Q: The target is a PIN domain-containing protein from Cyanophyceae.

Target sequence: MTVSLRCVIDTNICIKLFVADLLTSKVNQLFTHLDDPSVEFFVPDLFYIECANVLWKYVRANLYTAEQVKADLSDLKALRFQVISTKDLISNAVQIGLDYGITAYDGCYVALSEQVKAPLLTLDERLVNSLTGSRFDVRLFTTFSLK

Starting minibinder: MSYENLSDEERIEKVLEILRKHGLEDDVKSVEEQVKNGVPIKLIVFSVLAEQDEADEEIIEIFRQ

Modelled complex:
Amino acid sequence: MTVSLRCVIDTNICIKLFVADLLTSKVNQLFTHLDDPSVEFFVPDLFYIECANVLWKYVRANLYTAEQVKADLSDLKALRFQVISTKDLISNAVQIGLDYGITAYDGCYVALSEQVKAPLLTLDERLVNSLTGSRFDVRLFTTFSLK
Amino acid sequence: MSYENLSDEERIEKVLEILRKHGLEDDVKSVEEQVKNGVPIKLIVFSVLAEQDEADEEIIEIFRQ
């Protein structure tokens, strides 16, 4: 029996699908797993606004056109995510933030990871370090093994 | 207007100056590492804008012209 990939995805990982980066090859490899219907990627609904805000900043900085944003948002909406309401996450998100000295935004992703019993993949070493030794499963994407 | 004829190197020095002004030491270190490794400035700016919010308005202004 093959173990299905289940993970929570943060914004900084997903953005690399749209903007070339040293990690884009590994991010593309991660997202090809969505071809397998047993694979589950989880995000809070906050994730979509966070992605949109990053792309909006790129237009303001003359790095992107409005048409590029529209295309990327269309592609983002087509990705198969299981979306969890932040309404269901906020109490745990705030408590985790208070307990570990992280933001409520980061706490939201950590709370989701606990709720769905799947690792949070992140590029943020400080977040990983803040939760080392805790009950939470937060993993640095750069060292995460993909098949 | 004041940024319109800057080289890429001059623009990245302005980005570093702004990040230091905001006390964003981890972001300064990340930019310096990327410059040392030859990462194109455009990709450095994508990364900076994605990873912090505090310095956004000043950084955006360097590139709007």

A: All the structures and binding effects here are computed, and none is measured.

Q: The first mutant is L49->M + D53->E + I60->Q. The binder's L49 rests on target Y58 and makes a backbone hydrogen bond to target K57, D53 forms a salt bridge with that lysine, and I60 lies against target R60 and A61. What happens?

A: It scores far below the starting design. No reliable binding pose emerges, so there are no new contacts to read. Making the nonpolar I60 polar may contribute, but the changes cannot be separated.

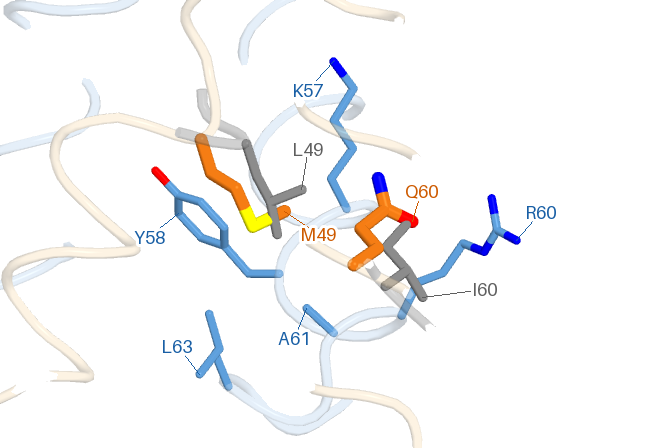
L49->M and I60->Q near target K57, Y58, R60 and A61, with old side chains gray, new ones orange and target residues blue. These views use one predicted model apiece and draw its polar contacts as dashes; the description keeps to bonds found in a majority of the models.

Q: Next is K42->A + D53->E + I60->L + F63->Y. The binder's K42 leans on target L63, and F63 covers target A61 while hydrogen-bonding through the backbone to target N62.

A: The modelled interaction gets weaker, and the binder's placement is uncertain. Three of these changes are conservative, so shape may matter as well as chemical class.

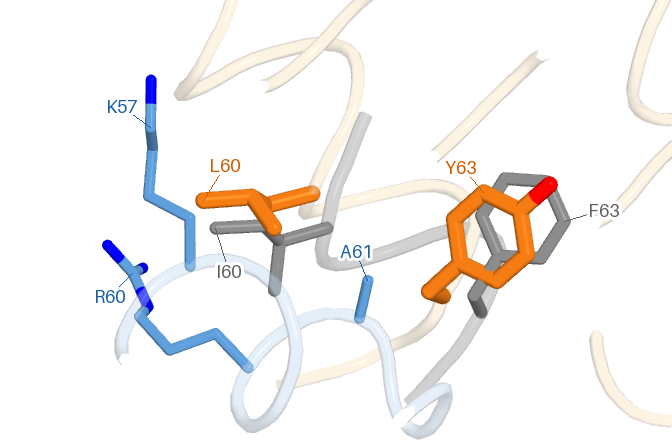
I60->L and F63->Y beside target K57, R60 and A61.

Q: What about K42->V + A50->Y? Binder K42 touches target L63, and the small A50 sits against target V54.

A: This one is inferior by the score. V42 keeps the contact, while Y50 reaches target T11, N12 and V54 and hydrogen-bonds to the N12 backbone. These added contacts don't explain the decline.

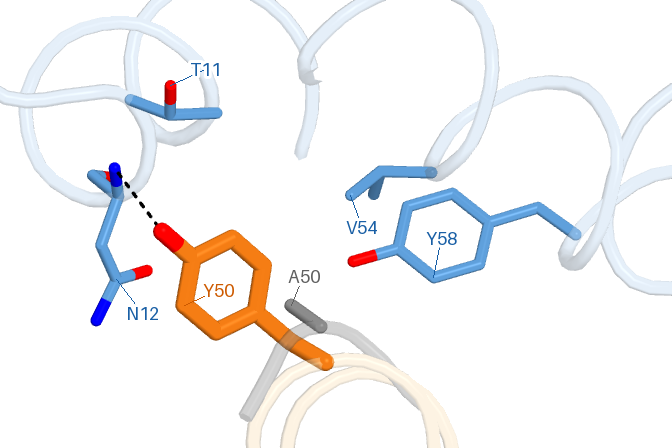
A50->Y among target T11, N12, V54 and Y58.

Q: L49->A + A50->I alters the neighbors that lie on target Y58 and V54, respectively. How does it fare?

A: It comes out far behind in the prediction, without a dependable pose. Alanine may leave the tyrosine uncovered, and beta-branched isoleucine may fit the helix less well.

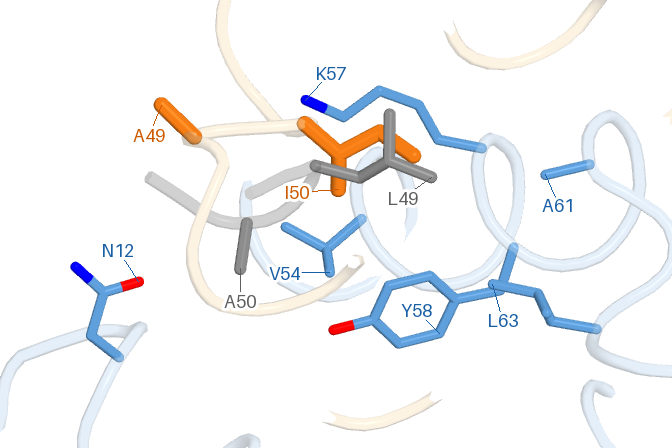
L49->A and A50->I laid onto the earlier pose, near target N12, V54 and Y58.

Q: Consider F46->V + L49->E + D53->N + I60->T. The binder's F46 nestles among target V19, Y58, L63 and Y64, with a backbone hydrogen bond to Y58. The others face the target's stretch from K57 to A61.

A: The modelled interaction gets much weaker, and no arrangement of the chains is convincing. Losing nonpolar surface along with the charge of D53 is a plausible cause.

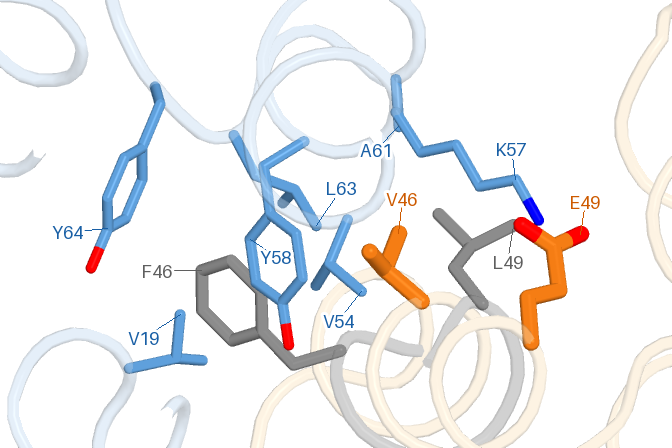
F46->V and L49->E facing target V19, Y58, L63 and Y64.

Q: And L43->M + F46->Q + E51->R + D56->A? Binder L43 touches target A20, F46 occupies the patch around target Y58, E51 grazes target N12, and D56 forms a salt bridge with target K57.

A: It scores about level with the starting design, which stays. M43 extends to target D21, Q46 holds target Y58 and L63 but loses V19 and Y64, and R51 and A56 make only glancing contact. Binder K42 gains a hydrogen bond to the target L63 backbone, and I60 reaches target K57. Gains and losses may cancel.

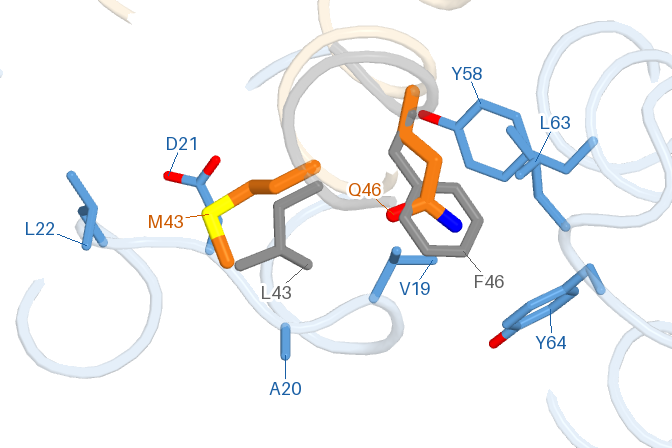
F46->Q and L43->M near target A20, D21, Y58 and L63.

Q: What does S2->N + L43->M do? Binder S2 has no lasting contact with the target, and L43 rests on target A20.

A: It scores above the start and becomes the best design so far, so both changes carry forward. N2 stays clear of the target, while M43 spans target A20 and D21. The longer, flexible methionine is the likelier contributor, though it is not tested alone.

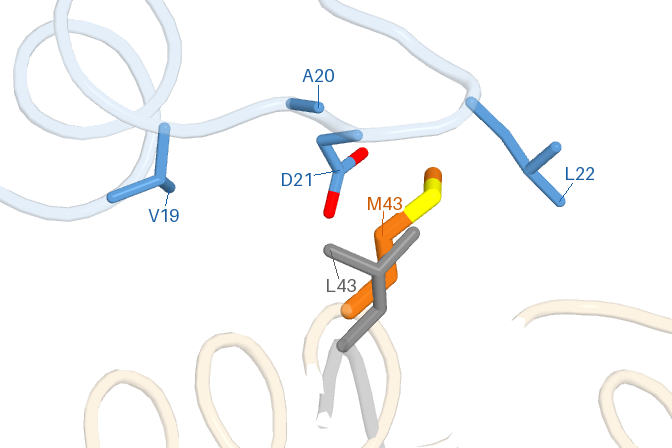
L43->M beside target V19, A20, D21 and L22.

Q: From there, take M43->V + F63->V. The methionine covers target A20 and D21, and the phenylalanine meets target A61 and N62.

A: The prediction is essentially a tie, so neither change is kept. V43 retains only target A20, and V63 just brushes target A61. Binder R64 settles onto that alanine and away from the like-charged target R60, which may compensate.

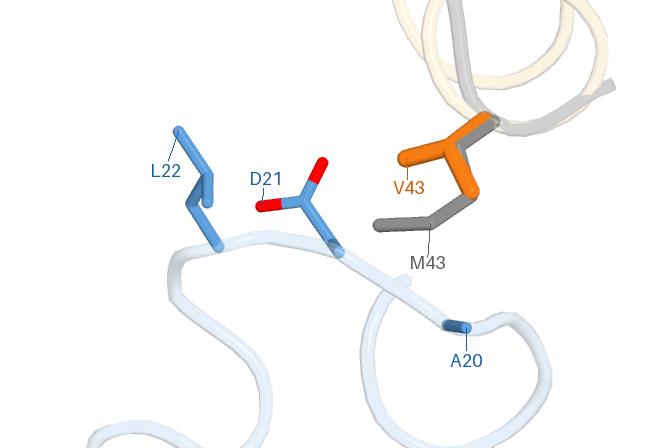
M43->V next to target A20, D21 and L22.

Q: How about F46->V + L49->W + I60->D + R64->E? Binder F46 and L49 flank target Y58, I60 lies on target R60 and A61, and R64 sits near that arginine with a backbone hydrogen bond to target N62.

A: It is far inferior by the score, with no trustworthy pose. Acids might seem to suit the target's arginine, but any benefit may be outweighed by disturbing three nonpolar residues.

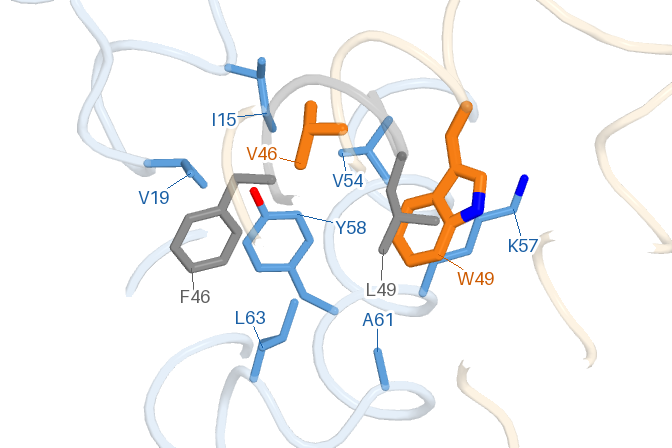
F46->V and L49->W around target V19, K57, Y58 and L63.

Q: Then comes L49->H + A50->E. Binder L49 contacts target K57 and Y58, while A50 now only skims target N12, I15, V54 and Y58.

A: This falls far below the best design so far in score, and its docking is unresolved. Polar groups probably pay a price for shedding water against this largely nonpolar surface.

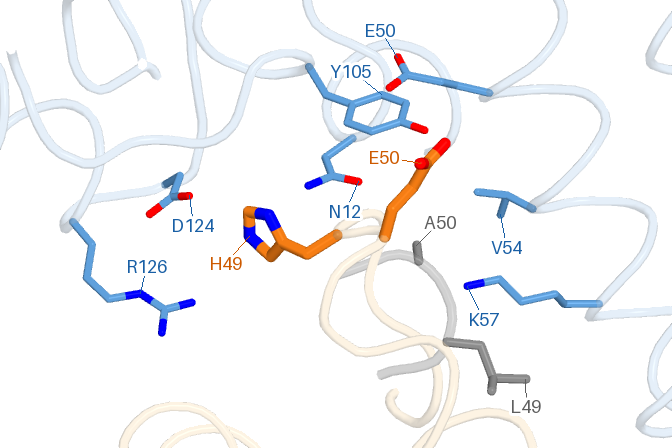
L49->H and A50->E laid onto the earlier pose, near target N12, V54 and K57.

Q: What follows from E51->M + D56->N + E57->L? Binder E51 grazes target N12 and K16, while D56 and E57 form salt bridges with target K57 and R60, respectively.

A: The modelled interaction weakens sharply, leaving no credible pose. Removing three acids at once probably spoils the match to this positively charged surface.

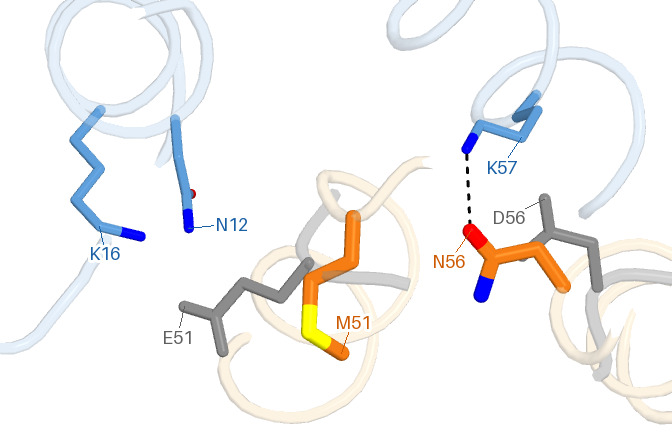
E51->M and D56->N with target N12, K16 and K57.

Q: Now F46->L + S47->G + I60->T. Binder F46 sits among target V19, Y58, L63 and Y64, S47 brushes target D21, and I60 covers target R60 and A61.

A: It comes out behind in the prediction. L46 loses target Y64, G47 makes no lasting contact, and T60 keeps only target A61. Binder M43 also slips off target D21, and F63 off A61. The shorter threonine and a helix loosened by glycine could both contribute.

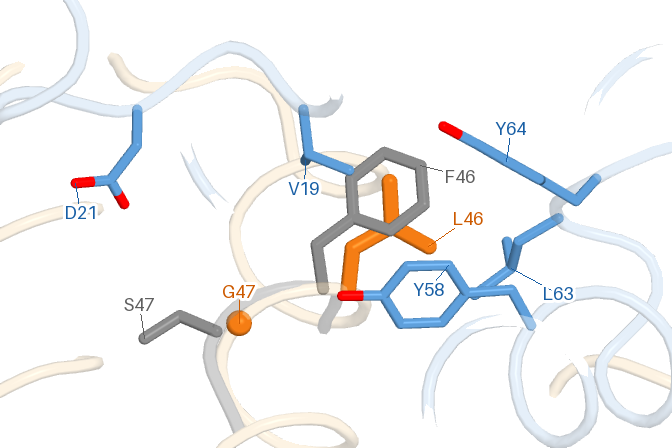
F46->L and S47->G near target V19, D21, Y58 and Y64.

Q: What of F46->N + E57->D + F63->L + Q65->N? Binder F46 lies by target Y58, E57 pairs with target R60, F63 covers target A61, and Q65 skims target N62.

A: It scores far lower, and the complex is too uncertain to interpret. Every side chain gets smaller, so some may no longer reach their partners.

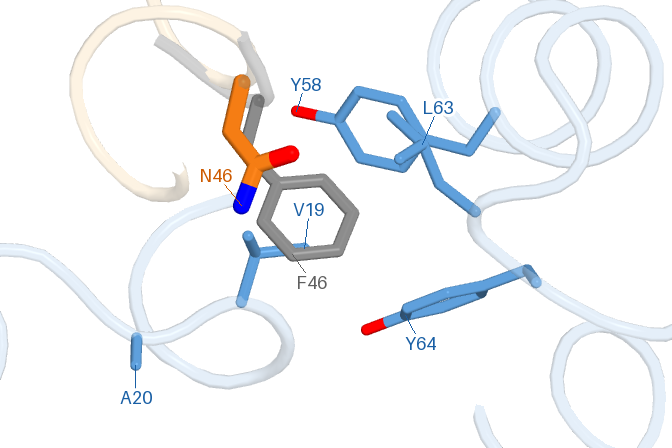
F46->N facing target V19, Y58, L63 and Y64.

Q: Take S47->D + A50->L + R64->S. Binder S47 grazes target D21, A50 hardly reaches the patch around target I15 and V54, and R64 sits near target R60 while bonding to N62.

A: The modelled interaction gets stronger, making this the best design so far, with all three changes kept. D47 forms a salt bridge with target K16, despite the nearby acid D21. L50 fits against target N12, I15 and V54, and S64 keeps the backbone bond without the positive charge. Each could help, apparently outweighing the loss of binder M43's contact with target D21 and binder Q52's backbone bond to target K57.

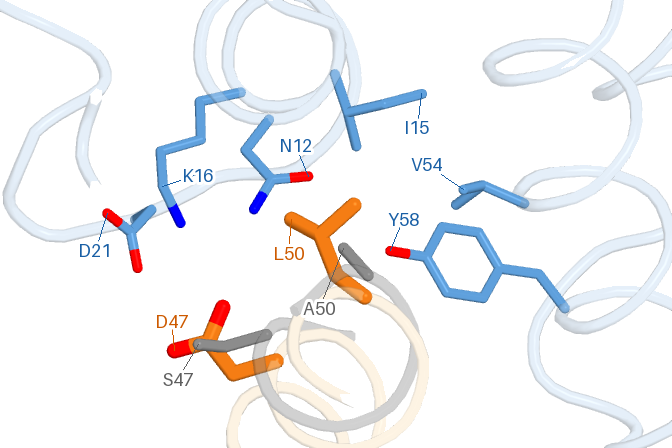
A50->L and S47->D among target N12, I15, K16, D21 and V54.

Q: On that design, what does I60->Q + F63->M do? Binder I60 now lies across target K57, R60 and A61, and F63 meets target A61 and N62.

A: It comes out far behind in the prediction. Q60 hydrogen-bonds to target R60 but leaves K57, and M63 keeps only target A61. Binder L49 and Q52 gain contacts with target K57, but M43 leaves target A20, E57 loses its salt bridge, and S64 loses its backbone bond. The new hydrogen bond seems a poor substitute for isoleucine's fit.

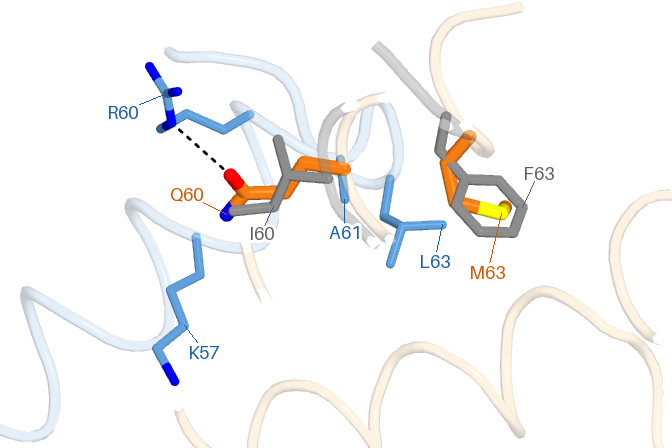
I60->Q and F63->M beside target K57, R60 and A61.

Q: And D47->Y + F63->L? The aspartate pairs with target K16 close to D21, and the phenylalanine contacts target A61 and N62.

A: The mutant is greatly inferior by the score. Y47 lies against target D21 and hydrogen-bonds to it, but the salt bridge is gone. The binder's new L63 preserves the old contacts, which points to the lost charge pair as the likelier cause.

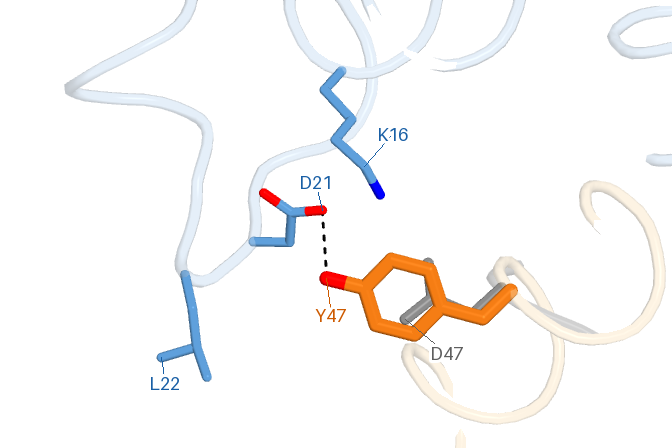
D47->Y near target K16, D21 and L22.

Q: How does L49->K + F63->M turn out? Binder L49 meets target K57 and Y58, and F63 sits on target A61.

A: It scores far below the best design so far and finds no dependable pose. The new lysine could repel target K57 while giving Y58 a poorer nonpolar partner.

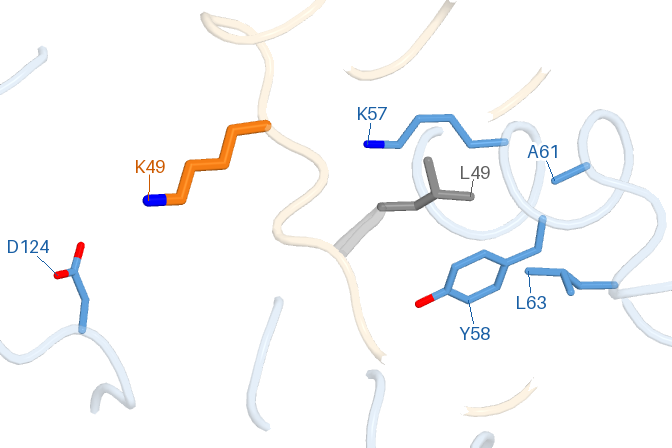
L49->K laid onto the earlier pose, near target K57, Y58 and A61.

Q: Next is E33->S + L50->A + D56->A. Binder E33 has no regular target partner, L50 touches target N12, I15 and V54, and D56 pairs with target K57.

A: The modelled interaction gets weaker. S33 stays off the target and both alanines make only faint contact, although binder M43 regains target D21 and Q52 its bond to target K57. Since D56->A also appears in a mutant that ties, losing the leucine is the stronger suspect.

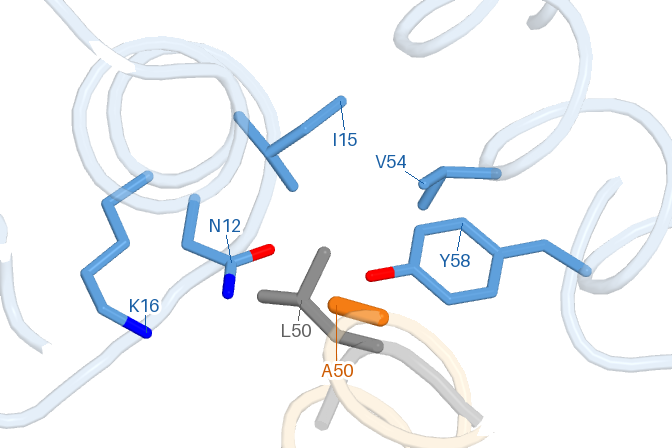
L50->A facing target N12, I15, V54 and Y58.

Q: What about V45->I + F46->Q + E51->R + D56->S? Binder V45 touches target L63, F46 occupies the patch around target Y58, E51 has no stable contact, and D56 forms its salt bridge with target K57.

A: It is superior by the score, and all four changes are kept. I45 stays on target L63, and Q46 keeps target V19, Y58, L63 and the backbone bond, giving up Y64. R51 remains free, and S56 hydrogen-bonds to target K57, where binder L49 and Q52 also gain contacts. A closer fit around that lysine may help, but no single change can be credited.

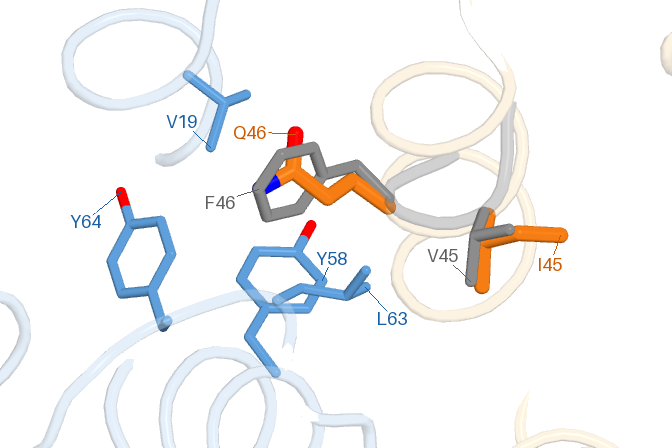
F46->Q and V45->I against target V19, Y58, L63 and Y64.

Q: Which design is best overall?

A: That last mutant, which scores far above the start and has a confidently predicted interface.

Final sequence: MNYENLSDEERIEKVLEILRKHGLEDDVKSVEEQVKNGVPIKMIIQDVLLRQDEASEEIIEIFSQ

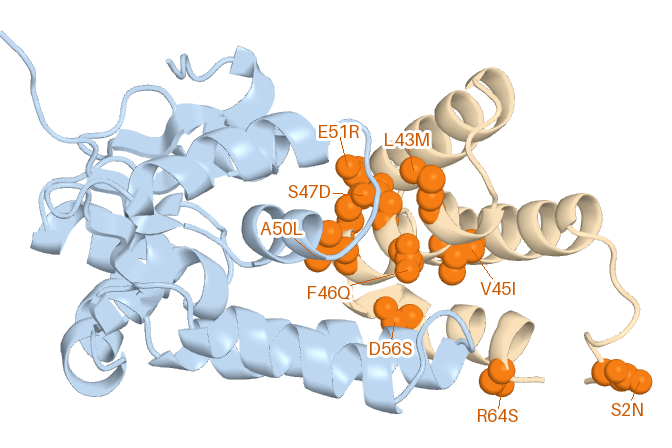
The final complex, with the target pale blue, the binder pale orange and side chains that differ from the start as orange spheres.

Q: What does this target want from a binder?

A: The predictions favor a nonpolar core with polar partners around it, mostly on the binder's third and fourth helices. Leucine at 49 covers target Y58, leucine at 50 meets target I15 and V54, and isoleucine at 60 lies across target K57, R60 and A61. Every mutant replacing L49 or I60 scores lower, though always with other changes present. Binder M43 on target A20, I45 on target L63 and F63 on target A61 extend this surface, and position 46 accepts glutamine as well as phenylalanine.

The target's basic residues favor acids: binder D47 for K16, D53 for K57, E57 for R60 and D26 for R126. A serine that hydrogen-bonds can serve at binder position 56, and serine at 64 avoids placing a positive charge beside target R60.

The predictions argue against polar or charged residues at binder positions 49, 50 and 60, against stripping several acids together, and against trading the salt bridge at 47 for an aromatic contact.